Designing a minibinder for the molybdopterin synthase sulfur carrier subunit

The target is the bacterial molybdopterin synthase sulfur carrier subunit, a small protein that supplies sulfur for making the molybdenum cofactor.

Target sequence: MKIKISVLGSTRTYTDEEEFFIELDHMSTVSDVVQKIVEIKPDLQKVMKYLSISVNNTLVARSHQVADNDEVALFSRPGGG

Starting binder, a helical protein of 84 residues: SEGEILRGLRQIAGTVIIFIRHIASKGLKVTRAKVREMLTFLLNQNPDLLRAASKRFGMSKDEIVDELIKNDPKLVRAIRRYVQ

The target's site spans strands and loops, with hydrophobic Leu8, Leu59, Val60 and Phe75 among polar Ser52, Asn57, Thr58, Glu71 and Arg77. All structures and outcomes here come from computer prediction, and none is measured. Each candidate mutates the parent, the best binder so far, and is compared with it.

What does T15R do in the first helix? Prediction: It gives a better predicted binder and becomes the parent. Thr15 only rests against the target's Phe75. Arginine keeps that contact, reaches Ser76, and hydrogen-bonds to Ser52 and the Tyr50 backbone, so its length and polar tip probably explain the gain.

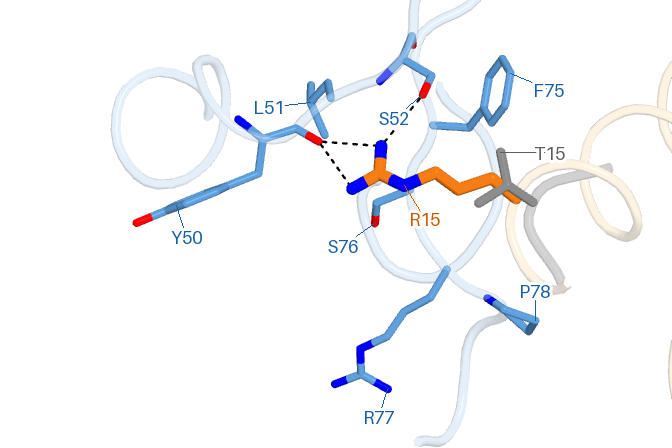
T15R near the target's Tyr50, Ser52 and Phe75, with the old side chain gray, the new one orange and target residues blue. These views use one predicted model apiece and draw its polar contacts as dashes; the text goes by what most predictions agree on, which may be fewer bonds.

How does I18Y/K26S/Q45D fare? Prediction: It is expected to reduce affinity greatly, and no reliable complex emerges. In the parent, Ile18 lies against the target's Leu8, Phe75 and Pro78, Lys26 bonds to Asn57 and Glu71, and Gln45 grazes Val60 and Ala61. Crowding by tyrosine or loss of the lysine's charge could be responsible, but the effects cannot be separated.

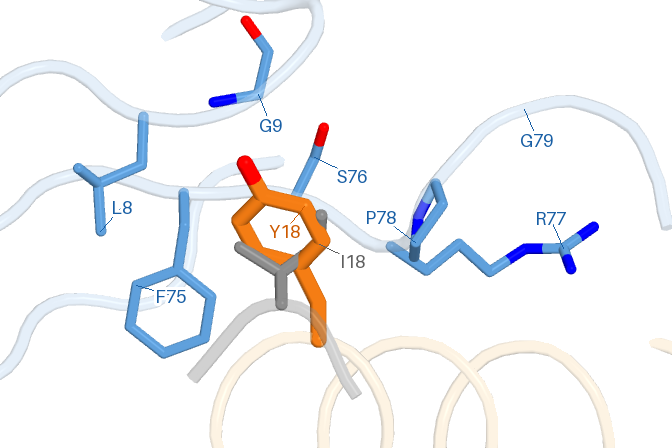
I18Y near the target's Leu8, Phe75 and Pro78.

What about E37L, in the second helix? Prediction: Computed binding goes down sharply, leaving the binder's placement uncertain. Glu37 only brushes the target's Thr58, so its contacts do not explain the loss.

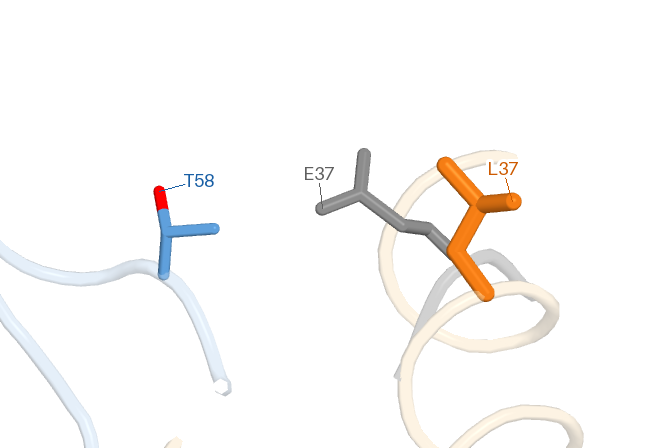
E37L beside the target's Thr58.

What happens with L42F? Prediction: The candidate is a much poorer predicted binder. Leu42 sits against the target's Leu59, and phenylalanine adds Ser52 and Phe75. However, the binder's Arg15 loses Phe75 and its Phe19 loses Thr58, suggesting that the ring displaces its neighbors.

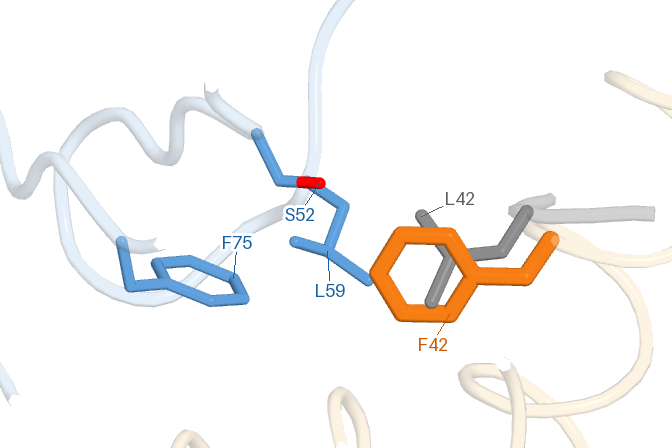
L42F with the target's Ser52, Leu59 and Phe75.

How does the first helix respond to H22R? Prediction: This mutation is predicted to destabilize the complex severely, and no dependable arrangement is found. His22 leans on the target's Leu8 and hydrogen-bonds to Glu71. Arginine could pair with glutamate in principle, but may fit here less well than a ring.

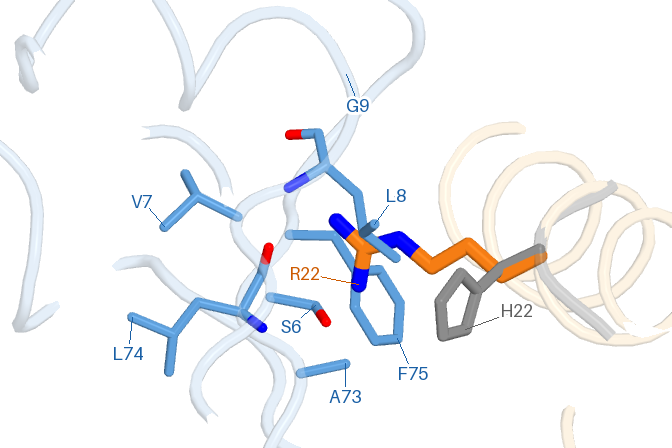
H22R laid onto the parent's pose, near the target's Ser6, Leu8 and Phe75.

What follows from Q11D/Q45H/S60N? Prediction: The candidate is predicted to bind far more tightly and becomes the parent. Gln11 lies against the target's Arg77, and aspartate adds a salt bridge to it. His45 grazes only Ala61, where glutamine also brushed Val60, and binder position 60 makes no lasting contact either way. The charge pair is the likeliest cause, though it is not tested alone.

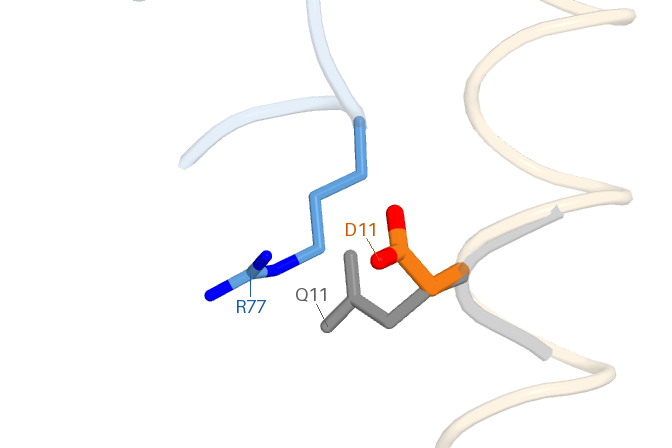
Q11D beside the target's Arg77.

What is the effect of F19L? Prediction: It is expected to enhance affinity and joins the parent. Leucine keeps phenylalanine's contacts with the target's Ser54, Asn57, Leu59 and Phe75, giving up Thr58. A smaller side chain that is still hydrophobic may settle more easily here.

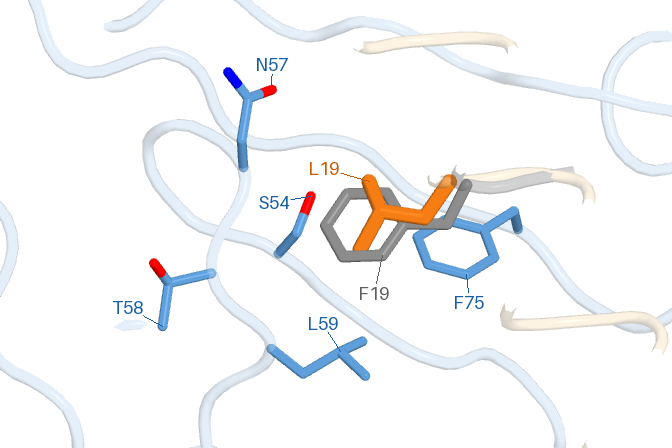
F19L among the target's Ser54, Asn57, Leu59 and Phe75.

And the same exchange in the second helix, F41L? Prediction: Computed binding goes down steeply. Phe41 covers the target's Leu59 and Val60, while leucine reaches only Leu59, and the binder's Leu19 also loses Asn57. Leucine seems too small for this patch.

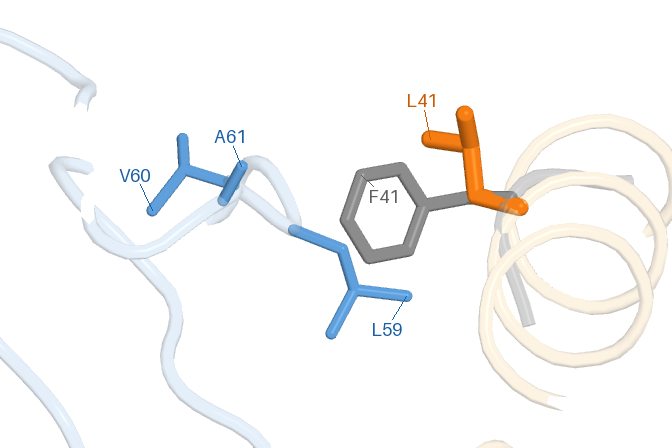
F41L near the target's Leu59, Val60 and Ala61.

How does K34A/E37D/K55R compare? Prediction: It is predicted to bind much more weakly, with no trustworthy docking position. The parent's Lys34 hydrogen-bonds to the target's Thr58 and Asn57 backbone, which alanine's side chain cannot do. That is a plausible cause, but Glu37, which skims Thr58, and Lys55, which has no stable target contact, change too.

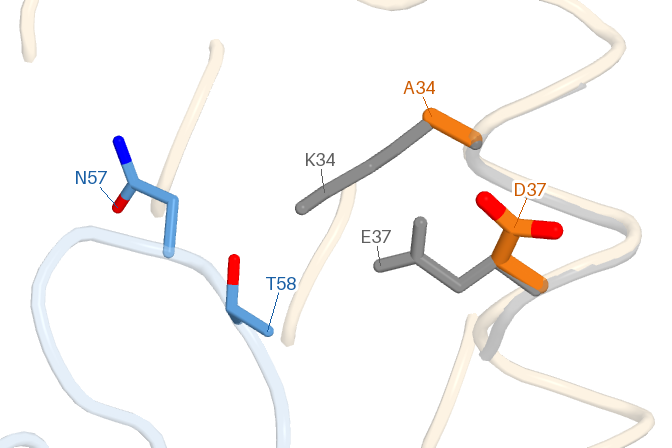
K34A/E37D laid onto the parent's pose, near the target's Asn57 and Thr58.

What does F41R bring? Prediction: The result is a poorer predicted binder. Arginine retains the target's Leu59 and hydrogen-bonds to its backbone, but lets go of Val60. The new bond apparently cannot replace the ring's hydrophobic coverage.

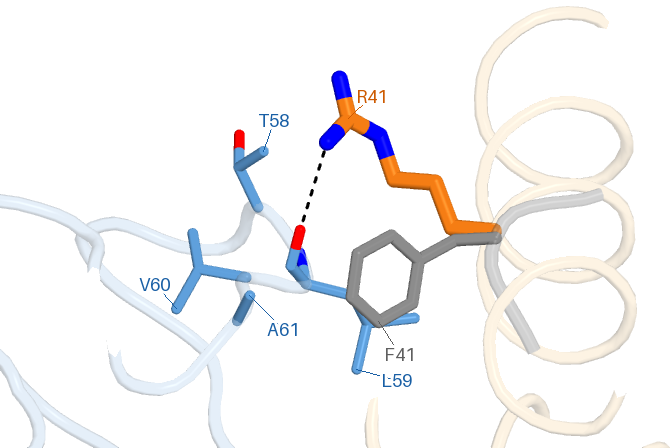
F41R near the target's Leu59 and Val60.

Where does R15A/L19H/N71H lead? Prediction: It is predicted to destabilize the complex greatly. Ala15 keeps only the target's Phe75, losing Ser76 and the bonds to Tyr50 and Ser52. His19 loses Ser54 and puts a polar ring against Leu59 and Phe75. Binder position 71 stays clear of the target. Either interface mutation could account for the drop.

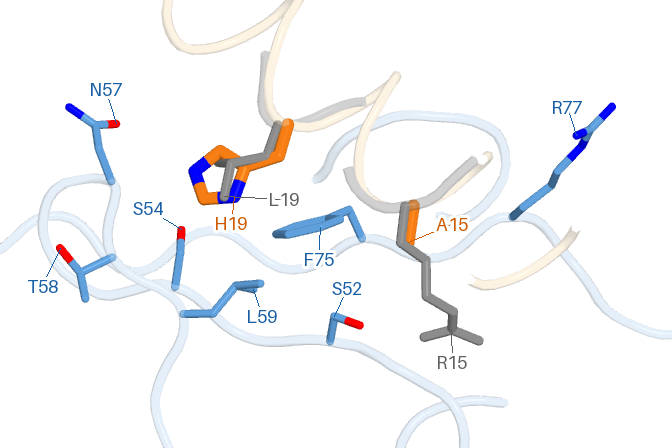
R15A/L19H near the target's Ser52, Ser54, Leu59 and Phe75.

What about F41W? Prediction: Computed binding is essentially unchanged, so the parent keeps Phe41. Tryptophan covers the target's Leu59 and Val60 and extends to Ala61. A larger aromatic ring appears to serve equally well, with no clear return on the extra reach.

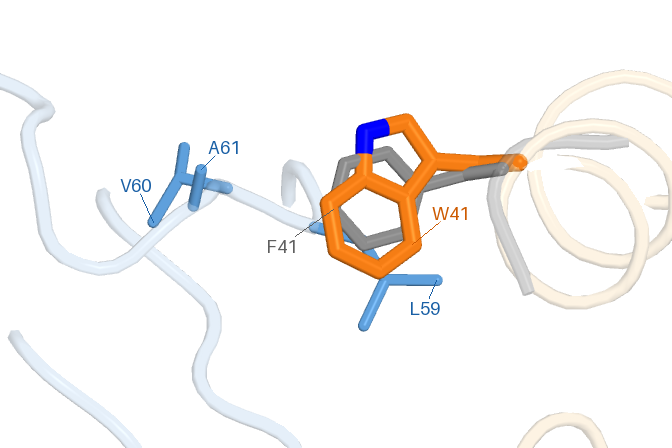
F41W with the target's Leu59, Val60 and Ala61.

What comes of K26Y? Prediction: It is expected to reduce affinity sharply, and the partners find no convincing fit. Lys26 hydrogen-bonds to the target's Asn57 and forms a salt bridge with Glu71. Tyrosine, like the serine tried earlier, lacks a positive charge, which suggests that this pairing matters.

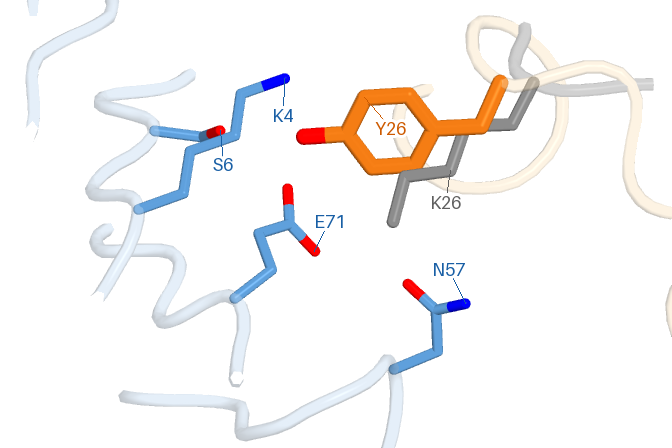
K26Y laid onto the parent's pose, near the target's Asn57 and Glu71.

How does F41M perform? Prediction: The candidate is predicted to bind more weakly. Methionine holds the target's Leu59 but misses Val60, and the binder's Leu19 slips off Asn57. Hydrophobicity alone seems insufficient, since only the aromatic residues tried here reach Val60.

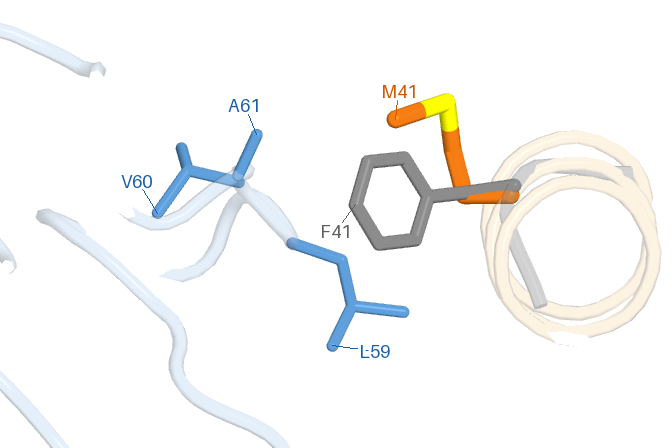
F41M near the target's Leu59 and Val60.

What does L28K do in the binder's loop? Prediction: Computed binding stays about level, and the parent stands. Leucine and lysine both just skim the target's Asn57, probably too lightly for their chemistry to matter.

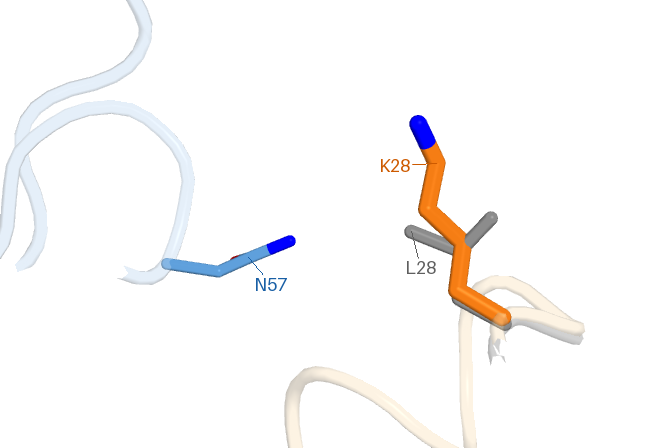
L28K beside the target's Asn57.

How does D11Q/R15A/H22Y turn out? Prediction: It is a far poorer predicted binder. Gln11 still touches the target's Arg77 but has no salt bridge, Ala15 retains only Phe75, and the binder's Leu19 loses Asn57. Tyr22 keeps histidine's contacts with Leu8 and Glu71 while adding Ala73 and a hydrogen bond to Ser6. The lost polar interactions may outweigh these additions, and tyrosine's own effect remains unknown.

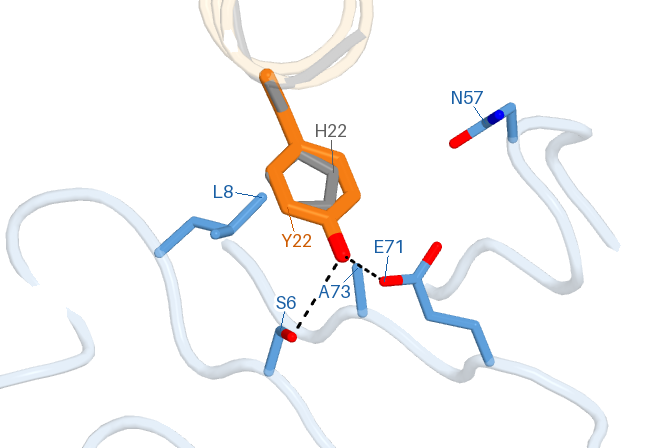
H22Y with the target's Ser6, Leu8, Glu71 and Ala73.

The best design overall carries Q11D/T15R/F19L/Q45H/S60N. It has a confidently modelled interface and is predicted to bind far more tightly than the start.

Final sequence: SEGEILRGLRDIAGRVIILIRHIASKGLKVTRAKVREMLTFLLNHNPDLLRAASKRFGMNKDEIVDELIKNDPKLVRAIRRYVQ

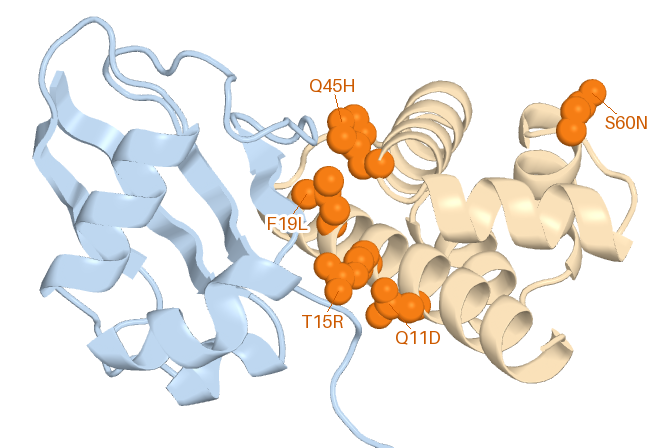
The whole final complex, with the target pale blue, the binder pale orange and side chains that differ from the start as orange spheres.

For this target, the predictions favor a closely fitted hydrophobic center. The binder's Ile18 and Leu19 meet the target's Phe75, while Leu19, Met38 and Leu42 gather around Leu59. Binder position 41 does best with an aromatic ring, phenylalanine or tryptophan, spanning Leu59 and Val60.

Around that center, they favor matching polar groups: Arg15 toward the target's Ser52 and Tyr50 backbone, His22 and Lys26 toward Glu71, and probably Asp11 toward Arg77 and Lys34 toward Asn57 and Thr58. They argue against removing these partners, placing phenylalanine at binder position 42, or dropping the ring at 41. Added contacts need not help, and a light contact does not make a position free to change, as the binder's Glu37 shows.